# Substitutions in a nanobody against a DUF2116 zinc-ribbon protein

The target is a bacterial DUF2116 family Zn-ribbon domain-containing protein.

Target sequence: MKKCPVCESVIVGRTDKKFCSAKCKSVHQYETRQQTEAFYLEVDRQLKINRKILKTYNYKGYTTVRKSALLNDGFNPGFFTHYWKNSRGDVYFFVYDYGFLDLKKSGKNKYLIVQWQEYMRK

Starting nanobody, numbered sequentially rather than by an antibody scheme: EVKLVESGGGLVQPGGSLRLSCAASGFTSDILVLGWYRQTPGKQRDLVADIIGDDYLIYGDSVKGRFTISRDNTKNTVYLQMNSLKPEDTAVYYCAAVLDVDLNHEYWGQGTQVTVSS

This is the structural model for those sequences.
Amino acid sequence: MKKCPVCESVIVGRTDKKFCSAKCKSVHQYETRQQTEAFYLEVDRQLKINRKILKTYNYKGYTTVRKSALLNDGFNPGFFTHYWKNSRGDVYFFVYDYGFLDLKKSGKNKYLIVQWQEYMRK
Amino acid sequence: EVKLVESGGGLVQPGGSLRLSCAASGFTSDILVLGWYRQTPGKQRDLVADIIGDDYLIYGDSVKGRFTISRDNTKNTVYLQMNSLKPEDTAVYYCAAVLDVDLNHEYWGQGTQVTVSS
Repeated sequence: MKKCPVCESVIVGRTDKKFCSAKCKSVHQYETRQQTEAFYLEVDRQLKINRKILKTYNYKGYTTVRKSALLNDGFNPGFFTHYWKNSRGDVYFFVYDYGFLDLKKSGKNKYLIVQWQEYMRK
Repeated sequence: EVKLVESGGGLVQPGGSLRLSCAASGFTSDILVLGWYRQTPGKQRDLVADIIGDDYLIYGDSVKGRFTISRDNTKNTVYLQMNSLKPEDTAVYYCAAVLDVDLNHEYWGQGTQVTVSS
């Protein structure tokens, strides 16, 4: 006897029928995506969180903010999309259109939060 | 005493160039932002260019590609190289500074006149 993989009800009908209903087929497709794309969805979620945090702080085109404040809001500096390196070798990491620079080189426990500029395009 | 002193303004023909300078002195805390704003009579001050930190630059849309801001941190001096000047660039140009310790307080110079006319 063939059972539905979602609800465990007996499947009645053609031998090639895989789910007892369209609802169970849809539930299976959703659960399969969550399992097979977990890492992609984790990265995508964190990038969206990071961009939202940077945008919220950057209300006038720039700001500095303590690293602990960003981290407490859920910011993770390991998740970015690309970077811009200035002529002095400082690396600005960008999460899409908002970026951050570690000010540790200047002895400060802060990030400088910036917005993408056309001159940064390679 | 906190001071911002602009220099380099003057009269120039359309298509010409000028280099503005602003010397910042008397600041007891690090200057995060040095920049240039301009104002014509009856209008608000418009951003021309800011330099934040060493080399994060923001330009006003009307001056992109024509003006270049730079900073000499050893002298706390900011420069504005203005090329391909147009009559629309005629204004009083103000130097501005923002300290790292208080991003909401803006310091201003007295301004220098730039006139672009035949």

All structures and binding effects here are computed and would need experiments to confirm them.

## 1. Methionine in place of Tyr56

The binder's Tyr56, in CDR2, hydrogen-bonds to the target backbone at Gly61 and Gln115 and rests against Tyr92, Val114, Gln117 and Met120. Predicted binding with methionine falls far behind that of the baseline, here the starting design. No reliable pose emerges; a flexible thioether probably replaces neither ring nor hydroxyl.

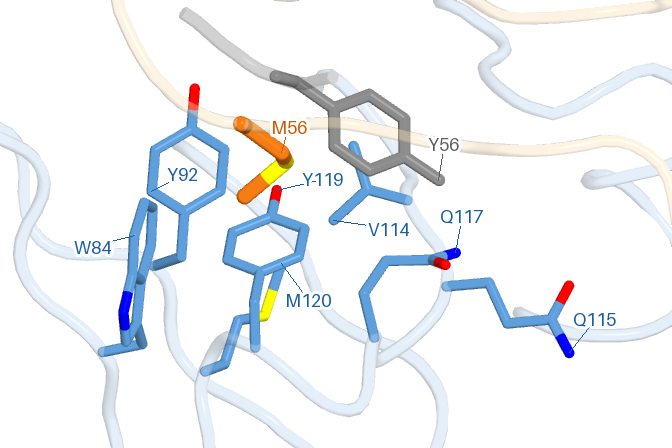
Methionine (orange) in place of Tyr56 (gray), with target residues in blue, including Tyr92, Val114 and Met120. Each close-up shows one of several predicted models, with close polar atoms joined by dashes; only those that persist from model to model count as bonds in the text.

## 2. Phenylalanine in place of Tyr56

This substitution keeps the ring but removes the hydroxyl that reaches the target backbone. For binding, it is predicted to be detrimental. The pose is uncertain, but the loss suggests that the hydroxyl matters.

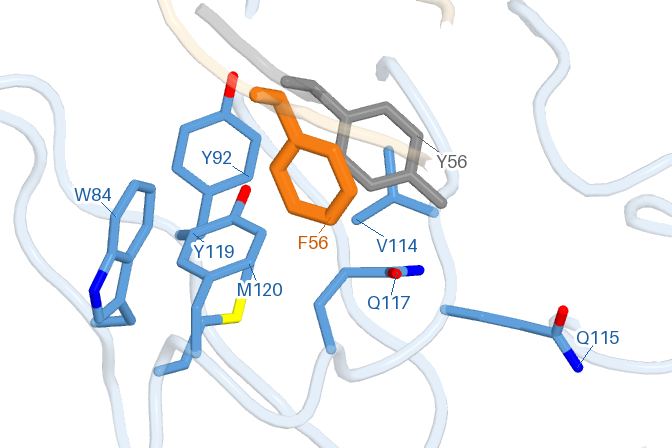
Phenylalanine in place of Tyr56, near target Val114, Gln115 and Gln117.

## 3. Serine in place of Tyr56

Serine gives up the ring that lies against target Val114 and Met120. This variant is expected to bind on par with the baseline, which stays unchanged.

The nanobody shifts, and Ser56 hydrogen-bonds to target Asn86 and Tyr92, while binder Leu47 and Asp50 meet target Gly61 and Tyr62, respectively. This different arrangement may compensate for the missing ring.

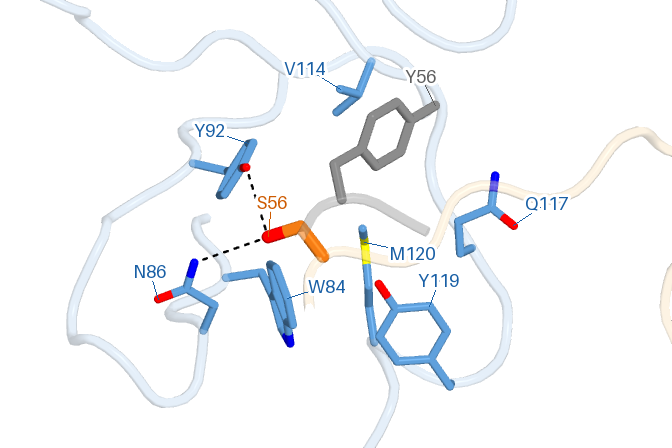
Serine in place of Tyr56, with target Asn86 and Tyr92.

## 4. Tyrosine in place of Val98

Val98, in CDR3, only grazes target Tyr62. With tyrosine here, the binder's hold is expected to loosen. The variant cannot be placed with confidence, so crowding by the larger ring is only a guess.

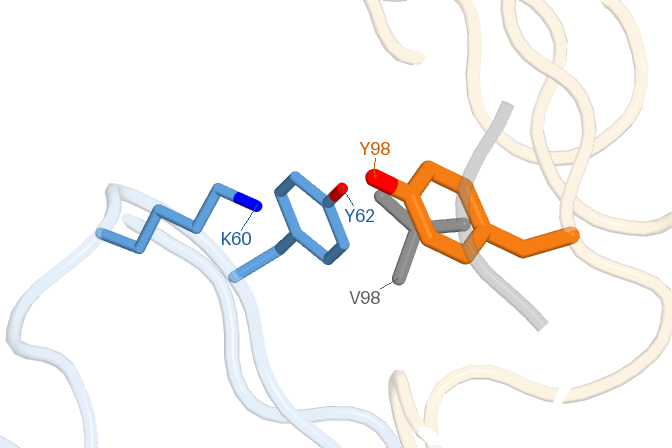
Tyrosine in place of Val98, near target Lys60 and Tyr62.

## 5. Glycine in place of Asp54, phenylalanine in place of Tyr56

In CDR2, Asp54 forms a salt bridge with target Arg88, close to the like-charged Asp90, while Tyr56 bonds to the target backbone. Computed binding trails the baseline by a wide margin, with no dependable pose. Phenylalanine alone costs less, so losing the salt bridge or making the loop more flexible probably adds to the damage.

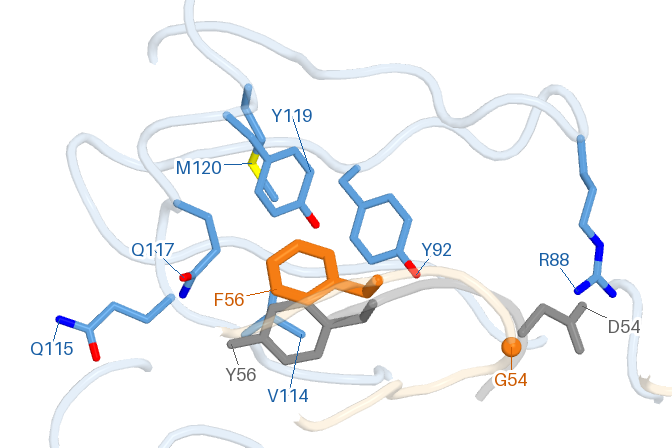
Glycine in place of Asp54 and phenylalanine in place of Tyr56, with target Arg88, Tyr92 and Val114.

## 6. Isoleucine in place of Val33, tyrosine in place of Asp100

Val33, in CDR1, touches target Tyr62. Asp100, in CDR3, hydrogen-bonds to target Thr64 and pairs with Lys108 and Lys110. Together the substitutions are predicted to be severely detrimental, and no convincing complex forms. Removing an acid beside the lysines is a plausible cause, but the added bulk at position 33 could also contribute.

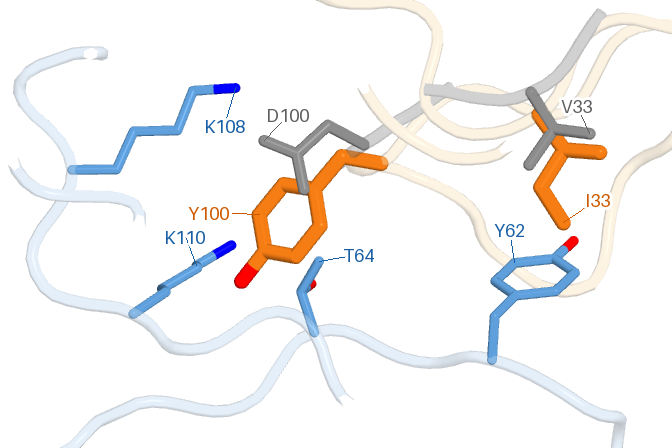
Isoleucine in place of Val33 and tyrosine in place of Asp100, overlaid on the baseline pose with target Tyr62, Thr64, Lys108 and Lys110.

## 7. Tyrosine in place of Asp55, leucine in place of Ile58

In CDR2, Asp55 hydrogen-bonds to target Asn86, and Ile58 sits against target Gly61. The variant is predicted to bind more strongly than the baseline, and both substitutions are carried forward.

Tyr55 lies against target Asn86 and Arg88, and Leu58 keeps the Gly61 contact. Binder Asp54 loses its packing against Arg88 but also escapes the nearby charge of target Asp90. Broader packing and less repulsion may explain the gain, though neither substitution is tested alone.

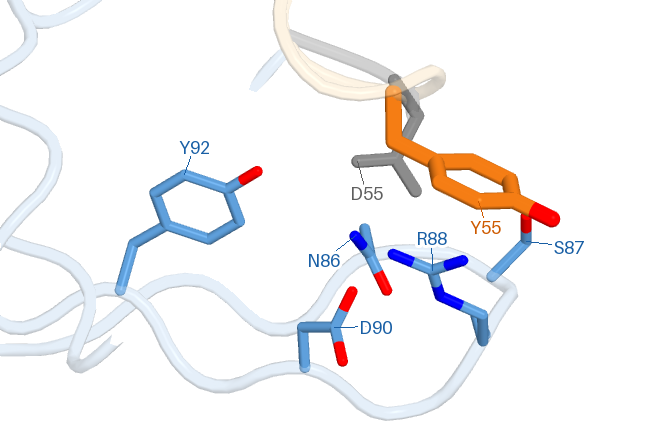
Tyrosine in place of Asp55, beside target Asn86, Arg88 and Asp90.

## 8. Aspartate in place of Ile52, tyrosine in place of Leu58

Ile52, in CDR2, makes hydrophobic contact with target Tyr62 and Leu112, while Leu58 meets Gly61. With both substitutions present, the modelled hold loosens greatly and the pose becomes unreliable. Either a charge in a greasy patch or a bulky ring against Gly61 could be responsible.

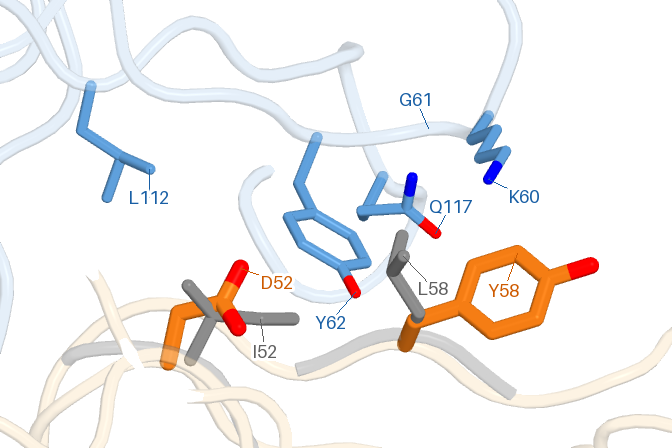
Aspartate in place of Ile52 and tyrosine in place of Leu58, overlaid on the baseline pose with target Gly61, Tyr62 and Leu112.

## 9. Tryptophan in place of both Tyr56 and Leu57

In this baseline, Tyr56 keeps its hydrogen bonds and touches target Val114 and Met120. Leu57 leans on target Tyr119 and bonds to it through its own backbone. Predicted binding lags far behind the baseline. There is no trustworthy pose to inspect, but adjacent indoles may be too large here.

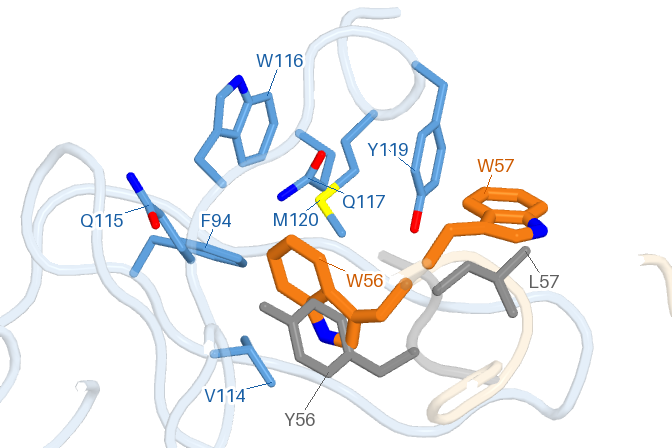
Tryptophan in place of Tyr56 and Leu57, near target Val114, Tyr119 and Met120.

## 10. Arginine in place of Tyr56, isoleucine in place of Leu103

Tyr56 bridges target Gly61 and Gln115, and the binder's Leu103, in CDR3, touches target Thr63. The combination is computed to be highly detrimental to binding, and its placement is unresolved. Earlier losses at position 56 make arginine a suspect, but the effects cannot be separated.

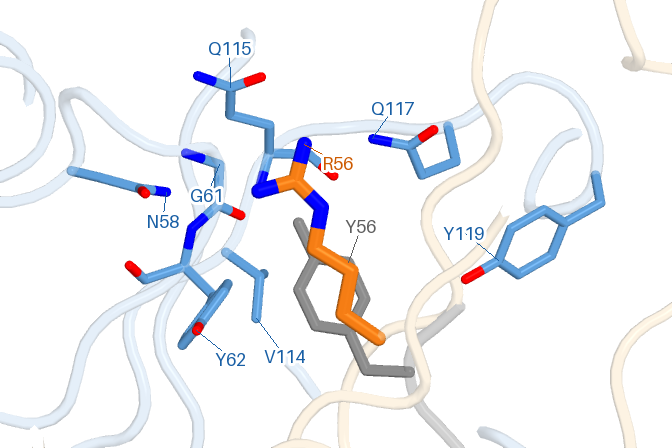
Arginine in place of Tyr56, overlaid on the baseline pose with target Gly61, Tyr62 and Gln115.

## 11. Asparagine in place of Gly53

Gly53, in CDR2, makes only glancing contact with target Arg88. The asparagine variant is predicted to bind more strongly, and it becomes the baseline.

Asn53 hydrogen-bonds to target Arg88 through its backbone and to Tyr92 through its side chain, and it touches Leu112. Binder Asp54 settles against Arg88 again. The new side chain seems to fill space that glycine leaves empty.

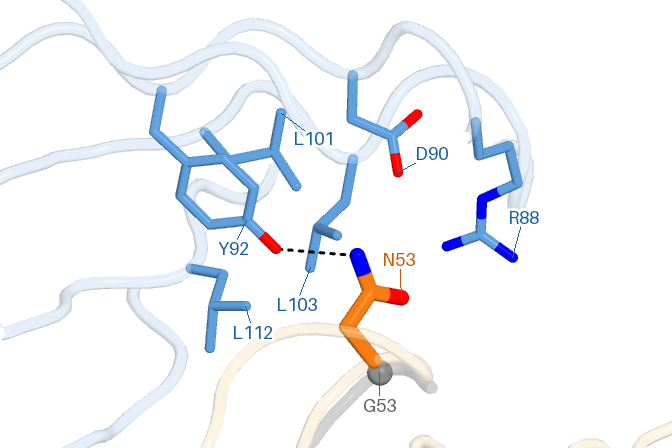
Asparagine in place of Gly53, with target Arg88, Tyr92 and Leu112.

## 12. Methionine in place of Asn53, isoleucine in place of Leu57

Asn53 offers its amide to target Tyr92, and Leu57 contacts target Tyr119. With these substitutions, the binder's grip is predicted to hold about steady, and neither is kept.

Met53 loses the Tyr92 bond but retains the backbone bond to Arg88 and reaches target Leu103 and Leu112. Ile57 preserves the Tyr119 contacts. Hydrophobic packing may offset the lost hydrogen bond.

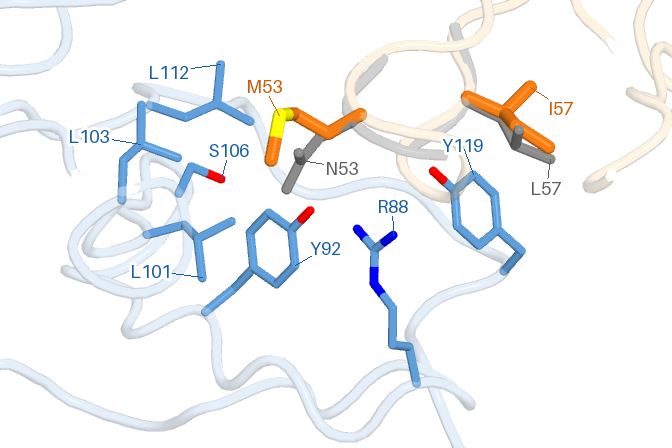
Methionine in place of Asn53 and isoleucine in place of Leu57, with target Tyr92, Leu103, Leu112 and Tyr119.

## 13. Phenylalanine in place of Leu32

Leu32, in CDR1, now only brushes target Thr64. Predicted binding with phenylalanine surpasses that of the baseline, and the substitution is kept.

The ring covers target Thr64, Leu103 and Leu112. Binder Val101 gains a backbone bond to Thr64 and contact with target Leu103, and Tyr56 meets target Tyr62. In exchange, Asn53 lets go of Tyr92 and Leu112, and binder Leu103 leaves Thr64. Better filling of the hydrophobic patch probably outweighs those losses.

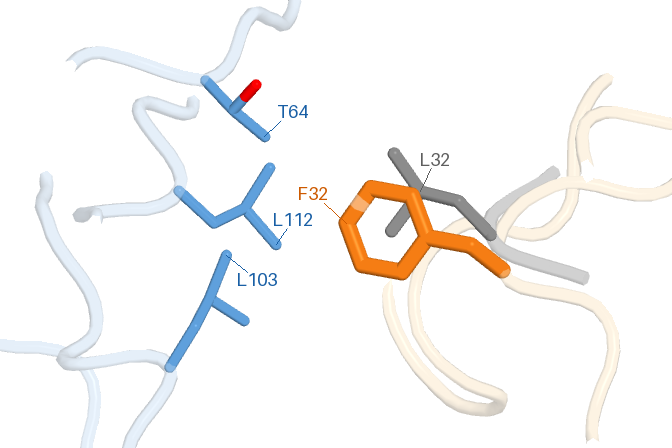
Phenylalanine in place of Leu32, with target Thr64, Leu103 and Leu112.

## 14. Tyrosine in place of Phe32, isoleucine in place of Leu57

Phe32 occupies that patch, while Leu57 adjoins target Tyr119. For binding, this pair is predicted to be strongly detrimental.

Tyr32 hydrogen-bonds to target Thr64 but loses the packing against the leucines, and binder Leu103 parts from target Thr63. Ile57 keeps its contacts and is tolerated in variant 12, so the likelier cause, though not isolated, is a hydroxyl on a ring that needs to lie among nonpolar side chains.

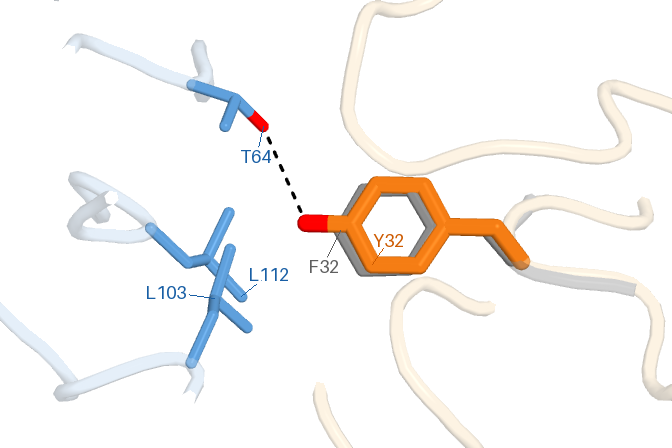
Tyrosine in place of Phe32, with target Thr64, Leu103 and Leu112.

## 15. Leucine in place of Tyr56

Tyr56 still bonds to the target backbone and now nestles among Tyr62, Val114, Gln117 and Met120. The leucine variant is expected to bind far more weakly than the baseline. Only the Val114 contact survives, suggesting that hydrophobicity alone cannot replace tyrosine's reach and hydrogen bonding.

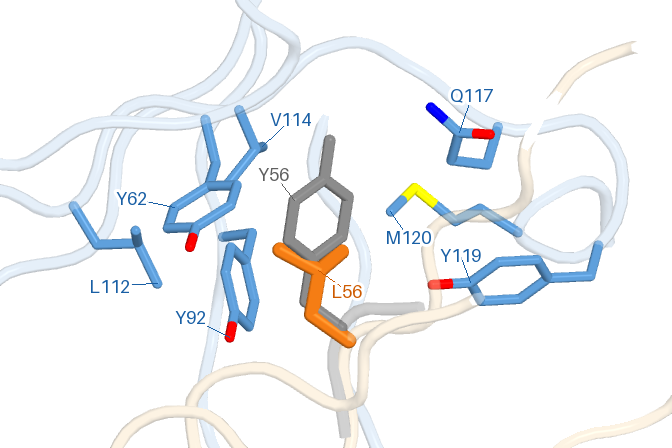
Leucine in place of Tyr56, with target Tyr62, Val114, Gln117 and Met120.

## 16. Isoleucine in place of Val101

Val101, in CDR3, bonds through its backbone to target Thr64 and Lys110 and touches target Leu103, Ser106 and Lys108. With isoleucine, the modelled hold stays about the same, so valine remains. Ile101 trades the Lys110 bond for packing against that lysine and keeps the other contacts, apparently an even exchange.

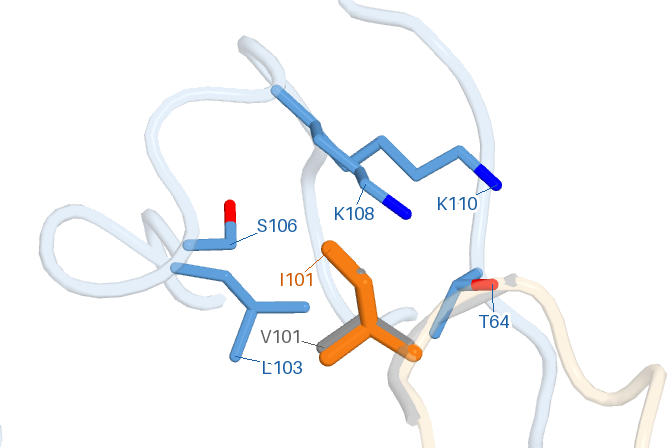
Isoleucine in place of Val101, with target Thr64, Lys108 and Lys110.

## What this target wants from a binder

The best design is variant 13, which carries Phe32, Asn53, Tyr55 and Leu58 and is predicted to bind far better than the start.

Final sequence: EVKLVESGGGLVQPGGSLRLSCAASGFTSDIFVLGWYRQTPGKQRDLVADIINDYYLLYGDSVKGRFTISRDNTKNTVYLQMNSLKPEDTAVYYCAAVLDVDLNHEYWGQGTQVTVSS

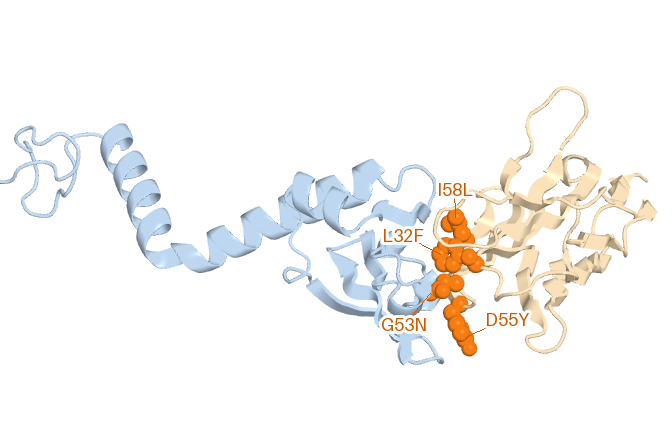
The final complex, with the target pale blue, the binder pale orange and side chains that differ from the start as orange spheres.

The predictions favor a CDR2 anchored by Tyr56, whose ring packs while its hydroxyl reaches the target backbone at Gly61 and Gln115. Methionine, leucine and phenylalanine all fall short, and only serine breaks even, in a shifted pose. Around target Arg88, the favored arrangement has a side chain at position 53, an acid at 54 and tyrosine at 55, the last tested only alongside Leu58. Aliphatic residues at 57 and 58 meet target Tyr119 and Gly61.

The target's Tyr62, Leu103 and Leu112 appear to prefer nonpolar partners, supplied by binder Phe32, Val33 and Ile52. In CDR3, valine or isoleucine serves at 101, and an acid faces target Lys108 and Lys110: Asp100 at the start, Asp102 in the final design.

The predictions argue against tyrosine at binder position 98. Less certainly, because the evidence comes from paired substitutions, they also discourage polar groups at 32 and 52, extra aromatic bulk at 56 to 58, and removing the acids at 54 and 100.